Antibody Fv variants against a DUF3343 domain-containing protein

The starting design was an antibody Fv that sat against the C-terminal strands and loops of a DUF3343 domain-containing protein from Eubacteriales, with its CDR-H3 reaching a neighbouring helix. All the structures and outcomes here were computed, with each model judged at its interface, and none was measured.

The target sequence: MKNPSLMIFRSVTYAQRAGRALEKQGITTYMLRSQAILGGGSCSYALKVEPKQLERSLEILRQCQISVNGVYVLDRWGHYQKAQ

The starting Fv: VH: QVQLVQSGAEVKKPGASVKVSCKASGYTISKDITSWVRQAPGQGIEWMGWIDPSRRIINYAQKVQGRVTMTTDRSTSTAYMDLRSLRSDDTAVYYCARPGVVKKTRFLYPTTIDVWGQGTTVTVSS VL: DVVMTQSPLSLPVTLGQPASISCRSSQSVVDSYGNTWLNWFQQRPGQSPRRLIYKVSNRASGVPDRFSGSGSGTDFTLKISRVEAEDVGFYYCMQDAKLPFTFGGGTKVEIK

Co-folded model of the target and the binder:
């Protein structure tokens, strides 16, 4: 997955629920610890998703009432930035 | 309104250092990017580098790599550019610049250089 | 580095007439999301630069609609539909798609 977008979750349980919901809709995700990409001391879980699928993914999770704790996109210089 | 106020003009000898300050007025220096550029007399504009304190990112232009240090002080809303081992070809007006407001979208990527300080003239002469 | 080449270097214009400034980039300034990061700045005599145009064609706040930007690929244009006396100064294109950020050499607009 090239230049993945990240959705951040409060726990592994939320990330797993989100991943299953998205896979049912044909959206491929990969789970990782947010520290592995974003750094810092926070123990959060992230799903990688294709950038083109990010908006659709967020809409699906909203409809499933699965809370997303943060969204990060890779900026044009190769660093993650929190999406607005 | 965002305003950037820079320190006053400096006259230096070759080999000295200069530290230019850039204070954000009307808002607190945020986690946003600060860029530094310079303009030699009668010449174009050269980007020197940028600092993004929120992501702990610093990039320096190759021409000044090793001689420049960019820092921020959040408590005073001030960014600093320290240029060492000054040469006569460092004579220029130095500007700080910050991102401005852009049309919002869900996945907005900021511009980098919008609001400019008033400039700080640094003259390096023997 | 992305080299930004402006033409002309000097542009004498008659008041009320159009002006056009060209900027060419040596590399693509389009990011992986399809955005084109080409900016235009104006520097009036004795002043700091100010932003006129961002992302090719978007006017910054407070910029008169006589200024317009266009272009695609590596070729970009700033147009002033009717030059006014206050438009005298230097104009620079700039790309911030790729590090290091680079400016064109500038175009001096003056009234003839």
């Amino acid at each position: 997955m090239k230049n993945p977008s990240l959705m951040i979750f409060r726990s592994v349980t939320y990330a797993q629920r989100a991943g299953r919901a998205l896979e049912k809709q044909g959206i491929t995700t990969y789970m990782l610890r947010s520290q592995a990409i974003l750094g810092g001391g926070s123990c959060s879980y992230a799903l990688k998703v294709e950038p083109k699928q990010l908006e659709r993914s967020l809409e699906i999770l909203r409809q499933c009432q699965i809370s997303v704790n943060g969204v990060y996109v890779l900026d044009r210089w190769g660093h993650y930035q929190k999406a607005q | 309104q965002v305003q950037l106020v820079q320190s006053g003009a400096e006259v230096k000898k070759p080999g000295a250092s200069v530290k230019v300050s850039c204070k954000a007025s009307g808002y607190t220096i945020s986690k946003d990017i600060t860029s530094w550029v310079r303009q030699a007399p009668g010449q174009g504009i050269e980007w020197m580098g940028w600092i993004d304190p929120s992501r702990r990112i610093i990039n320096y232009a190759q021409k000044v790599q090793g001689r420049v240090t960019m820092t921020t002080d959040r408590s005073t809303s001030t960014a600093y550019m320290d240029l060492r081992s000054l040469r006569s070809d460092d004579t220029a007006v130095y500007y700080c610049a910050r991102p401005g407001v852009v049309k919002k979208t869900r996945f907005l990527y900021p511009t980098t250089i919008d609001v400019w300080g008033q400039g700080t003239t640094v003259t390096v002469s023997s | 580095d992305v080299v930004m080449t402006q033409s002309p270097l000097s542009l004498p214009v008659t008041l009320g007439q159009p002006a056009s400034i060209s900027c060419r980039s040596s590399q693509s300034v389009v990011d992986s999301y399809g955005n084109t990061w080409l900016n235009w700045f104006q520097q009036r005599p004795g002043q700091s630069p100010r932003r006129l145009i961002y992302k090719v064609s978007n006017r910054a706040s407070g910029v008169p609609d006589r200024f317009s930007g266009s272009g695609s690929g590596t070729d970009f244009t700033l147009k002033i539909s009717r030059v006014e006396a206050e438009d005298v100064g230097f104009y620079y294109c700039m790309q911030d798609a790729k590090l290091p950020f680079t400016f064109g050499g500038g175009t001096k607009v003056e009234i003839k």

Numbering runs sequentially along each chain, rather than by an antibody scheme. Binder residues carry the label VH or VL.

Target Trp77 lay among VH Ile33, Trp50 and Thr112 and VL Leu99 and Phe101. Next to it, target Arg76 rested against VL Asp31 and Trp37 and formed a salt bridge with VL Asp96. VH Arg55 paired with target Asp75, while VH Phe107 lay across the helix and strand. This design was the first baseline, and each variant was compared with the best design up to that point.

1. We began with VH Pro110Tyr, in CDR-H3, and predicted binding improved relative to the baseline. Proline had made a backbone hydrogen bond to target Arg76. Tyrosine kept that bond and added packing against target Trp77, a natural partner for an aromatic ring. That may have outweighed the loss of contacts between VH Phe107 and target Glu55 and between VL Tyr33 and target Pro51. The substitution was carried forward.

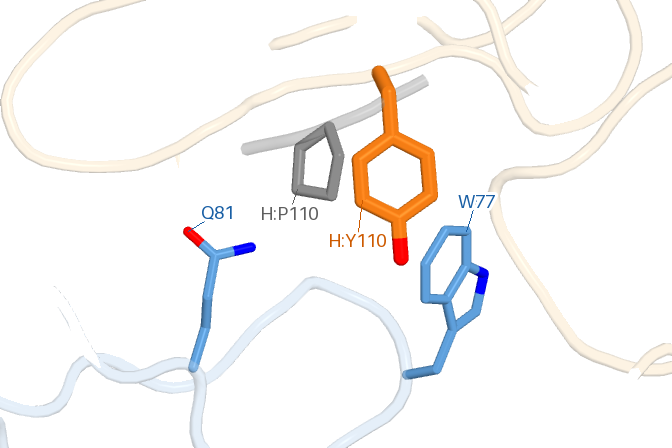
VH Pro110Tyr with target Trp77 and Gln81; in the close-ups, the old side chain is gray, the new one orange and the target's residues blue. In every panel, a dashed line is a polar contact in that particular model; the text follows the consensus of the predictions, so the two can differ.

2. VL Lys98Gln, in CDR-L3, brought essentially no predicted change from the baseline. Both lysine and glutamine only grazed target Trp77, so the positive charge seemed to matter little at this edge of the site. Lysine stayed.

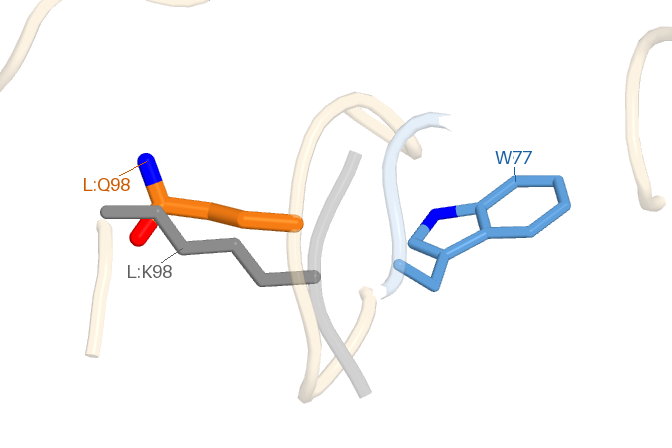
VL Lys98Gln with target Trp77.

3. As a variant of the baseline, VH Tyr110Asp was predicted to be a weaker binder. Tyrosine's packing on target Trp77 and its backbone bond to Arg76 disappeared, and aspartate found no lasting contact. VH Leu108 also lost a backbone hydrogen bond to target Gln81. A short, charged side chain was probably a poor replacement for a ring beside tryptophan, and tyrosine was retained.

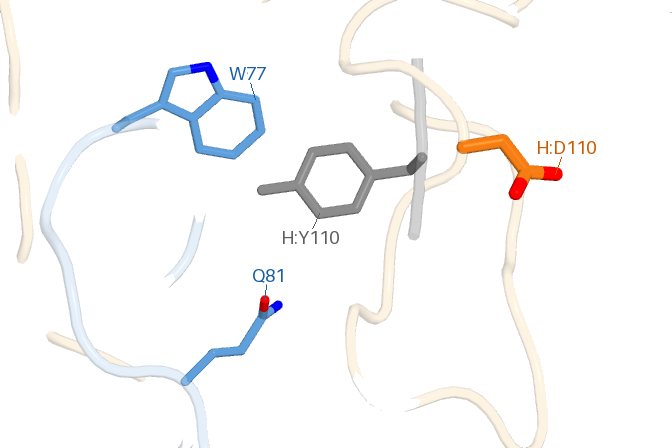
VH Tyr110Asp with target Trp77 and Gln81.

4. With VL Asp96Glu, in CDR-L3, the Fv was expected to bind far less readily. Aspartate had combined its salt bridge to target Arg76 with backbone hydrogen bonds to Arg76 and Trp77. With glutamate, the complex could not be modelled reliably. Since the charge was the same, the extra methylene presumably upset a closely spaced arrangement. We kept aspartate.

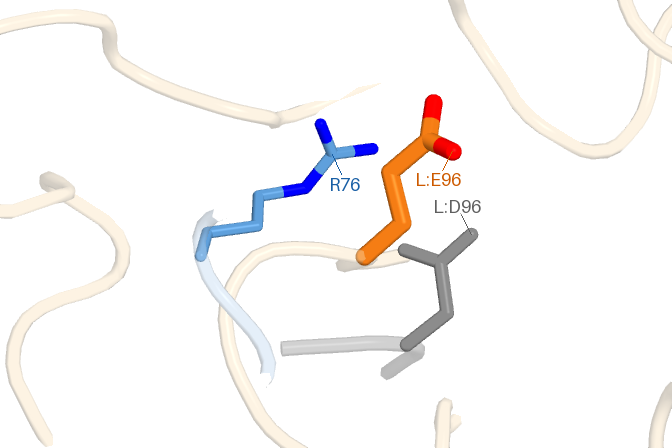
VL Asp96Glu with target Arg76.

5. VH Pro99Asp, at the base of CDR-H3, outperformed the baseline in the prediction. Proline had no stable contact with the target, and aspartate merely brushed Trp77. Elsewhere, VH Trp50 gained packing on target His79, and VH Phe107 on target Glu55 and Leu58. VH Tyr110, meanwhile, lost its contacts with target Arg76 and Trp77, and the backbone bond from VH Leu108 to target Gln81 was absent. The benefit was probably indirect, with the loop settling differently once proline's constraint was removed. Aspartate joined Tyr110 in the baseline.

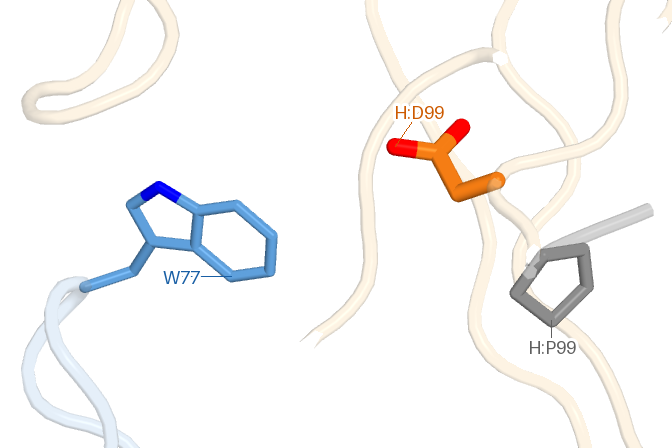
VH Pro99Asp with target Trp77.

6. As for VH Thr111Ile, also in CDR-H3, it was modelled as binding more loosely. Isoleucine preserved threonine's backbone hydrogen bond to target Arg76 and even added packing on Trp77. The contacts therefore did not explain the decline, although the larger side chain may have crowded the loop. Threonine remained.

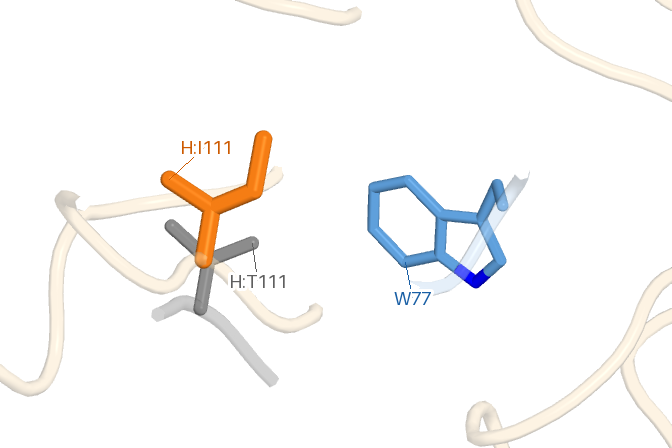
VH Thr111Ile with target Trp77.

7. With VH Thr111Val, predicted binding stayed about level with the baseline. Like isoleucine, valine kept the backbone bond to target Arg76 and packed against Trp77. Because valine is close to threonine in size, the two results suggested that bulk mattered more here than the hydroxyl. The substitution was not adopted.

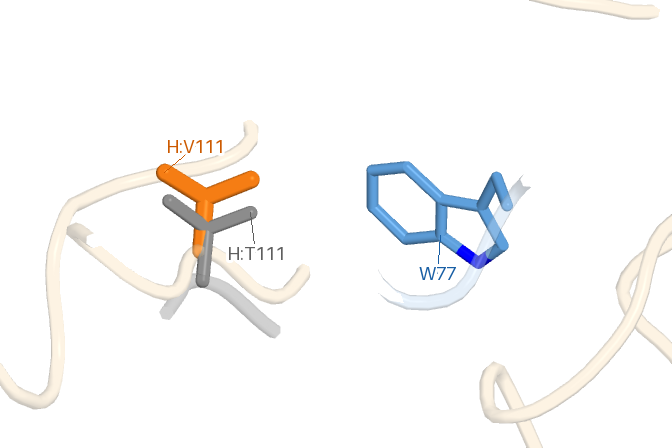
VH Thr111Val with target Trp77.

8. VH Ile57Tyr, in CDR-H2, left computed binding much where it was. Isoleucine had leaned on target His79. Tyrosine did the same and added a hydrogen bond to the backbone of target Tyr80, which may only have offset the cost of fitting a larger residue. Isoleucine stayed.

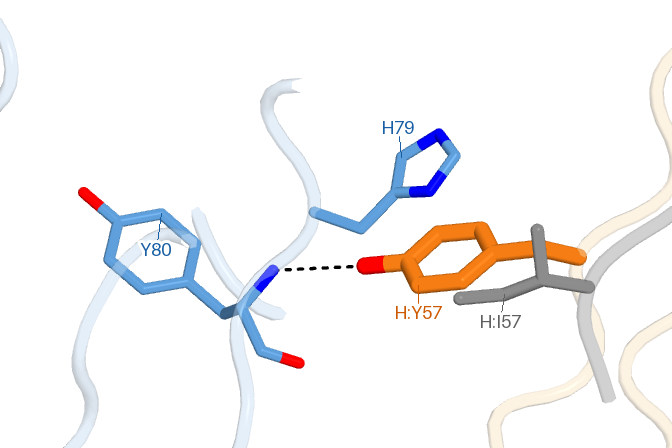
VH Ile57Tyr with target His79 and Tyr80.

9. VH Phe107Ser, in CDR-H3, was predicted to be a far weaker binder than the baseline. Phenylalanine had covered a largely nonpolar patch formed by target Leu54, Glu55, Leu58, Val73 and Ala83. The serine variant had no dependable placement on the target. A small, polar side chain could hardly cover that surface, so the change probably removed an anchor. We kept phenylalanine.

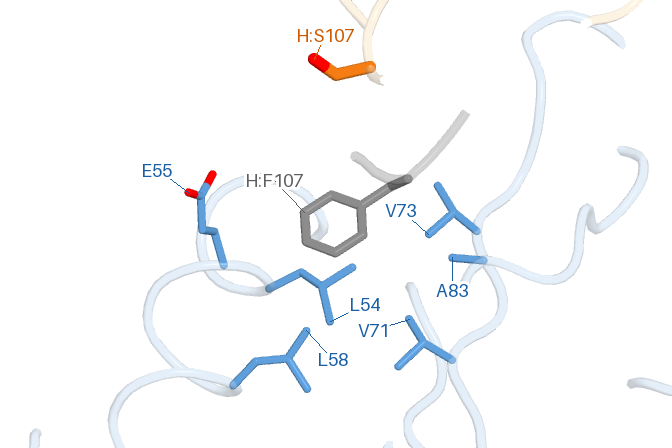
VH Phe107Ser, with the variant laid onto the earlier design's pose, beside target Leu54, Glu55, Leu58, Val71, Val73 and Ala83.

10. With VH Phe107Leu, the Fv was expected to bind much less readily. Leucine still touched target Leu54, Glu55, Leu58 and Ala83, but no longer reached Val73. Further along the loop, VH Leu108 lost its packing on target Asp75, and VH Tyr109 its packing on target Gln81. Hydrophobicity alone was apparently insufficient, and the ring's reach and flat shape may have helped seat the whole loop. Phenylalanine again remained.

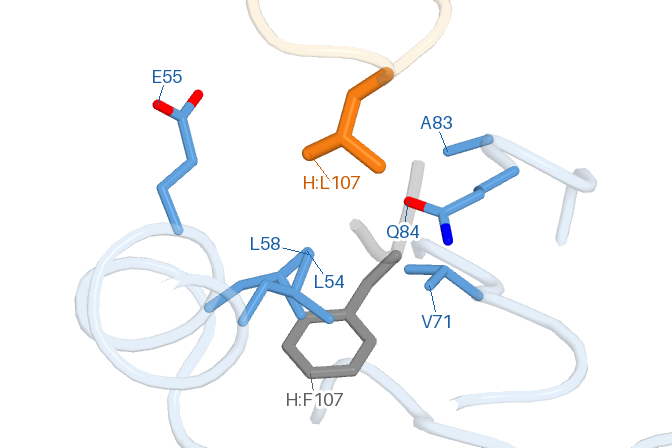
VH Phe107Leu, with the old binder laid onto the new pose, beside target Leu54, Glu55, Leu58, Val71, Ala83 and Gln84.

11. VL Trp37Tyr, in CDR-L1, fell far short of the baseline in the prediction. Tryptophan had lain against target Arg76, whereas the tyrosine variant yielded no trustworthy model of the complex. An indole offers arginine a broad, electron-rich face, and the smaller ring may have been unable to replace it. Tryptophan was retained.

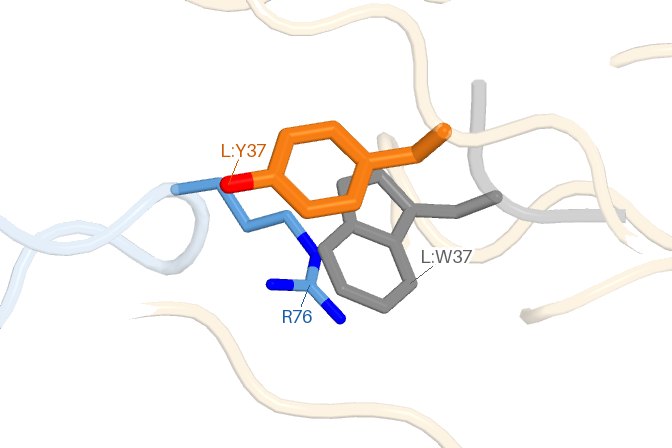
VL Trp37Tyr with target Arg76.

12. Turning to VH Arg106Pro, in CDR-H3, we found it modelled as binding about as tightly as the baseline. Arginine's salt bridge to target Glu55 gave way to glancing contacts with Ala83 and Gln84. Either that ion pair contributed little, as is common where water competes, or a stiffer loop compensated for it. Arginine stayed.

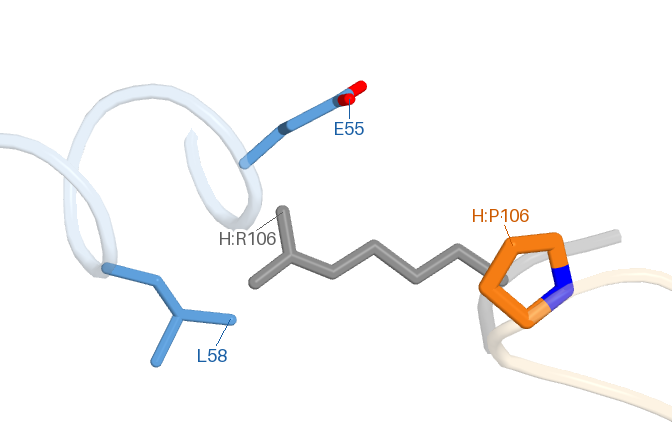
VH Arg106Pro with target Glu55 and Leu58.

13. With VH Tyr109Lys, in CDR-H3, predicted binding improved over the baseline. Tyrosine had both packed on target Gln81 and formed a backbone hydrogen bond with it. Lysine kept only the bond. No new contact accounted for the gain, though the ring was evidently dispensable. Lysine was carried forward.

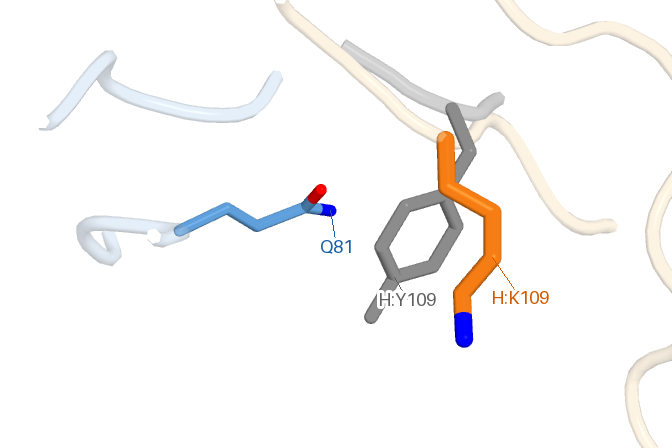
VH Tyr109Lys with target Gln81.

14. VH Ile57Phe, in CDR-H2, was a large predicted step back from the baseline. Phenylalanine packed on target His79 as isoleucine had, but VH Asn59 lost its hydrogen bond to that histidine. Tyrosine had been tolerated here, on an earlier baseline, so ring size alone was an unlikely explanation. Phenylalanine may have disturbed its neighbour while lacking a hydroxyl to compensate. We kept isoleucine.

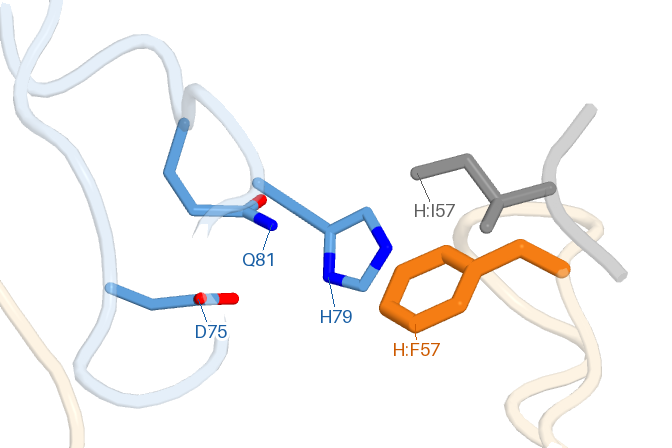
VH Ile57Phe with target Asp75, His79 and Gln81.

15. As a variant of the baseline, VL Asp31Ser, in CDR-L1, was predicted to bind far more weakly. Aspartate had packed against target Arg76, and with serine the Fv found no convincing position. Although no salt bridge had been seen here, the nearby negative charge may have favored the arginine or helped shape the loop. Aspartate remained.

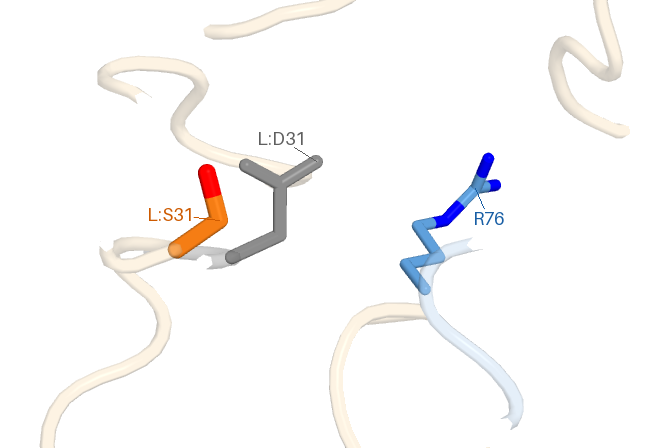
VL Asp31Ser with target Arg76.

The best design overall combined VH Pro99Asp, Tyr109Lys and Pro110Tyr, all in CDR-H3, with an unchanged VL. Its interface was modelled with confidence, and its predicted binding was far better than that of the starting Fv.

The final sequence: VH: QVQLVQSGAEVKKPGASVKVSCKASGYTISKDITSWVRQAPGQGIEWMGWIDPSRRIINYAQKVQGRVTMTTDRSTSTAYMDLRSLRSDDTAVYYCARDGVVKKTRFLKYTTIDVWGQGTTVTVSS VL: DVVMTQSPLSLPVTLGQPASISCRSSQSVVDSYGNTWLNWFQQRPGQSPRRLIYKVSNRASGVPDRFSGSGSGTDFTLKISRVEAEDVGFYYCMQDAKLPFTFGGGTKVEIK

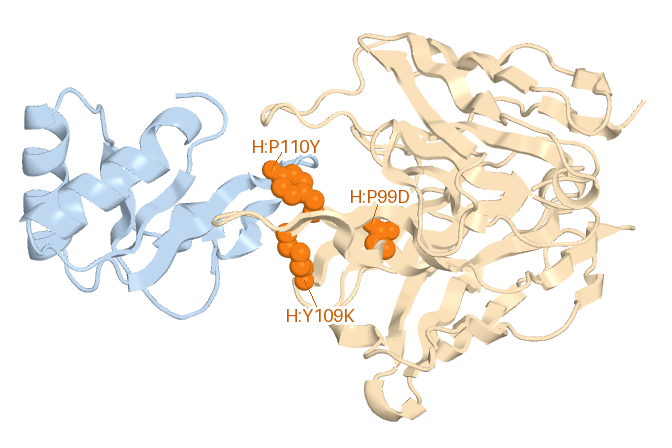
The whole final complex, with the target in pale blue, the binder in pale orange and the side chains that differ from the start as orange spheres.

So what did this target want? The predictions favored a close-fitting site for target Arg76, with short acidic side chains at VL positions 31 and 96 and tryptophan at VL position 37. They also favored phenylalanine at VH position 107, spanning the patch from target Leu54 and Leu58 to Val73. Target Trp77 remained surrounded by aromatic and aliphatic side chains, while target His79 met VH Trp50, Ile57 and Asn59.

The room for predicted improvement lay in CDR-H3, with aspartate at position 99, lysine at 109 and tyrosine at 110, probably acting in part through the loop's shape. The models argued against shrinking VH Phe107 or VL Trp37, lengthening VL Asp96 or replacing VL Asp31 with serine. In VH, they also disfavored phenylalanine at 57, aspartate at 110 and isoleucine at 111. Even chemically conservative substitutions could be costly, and an added contact did not by itself mean better predicted binding.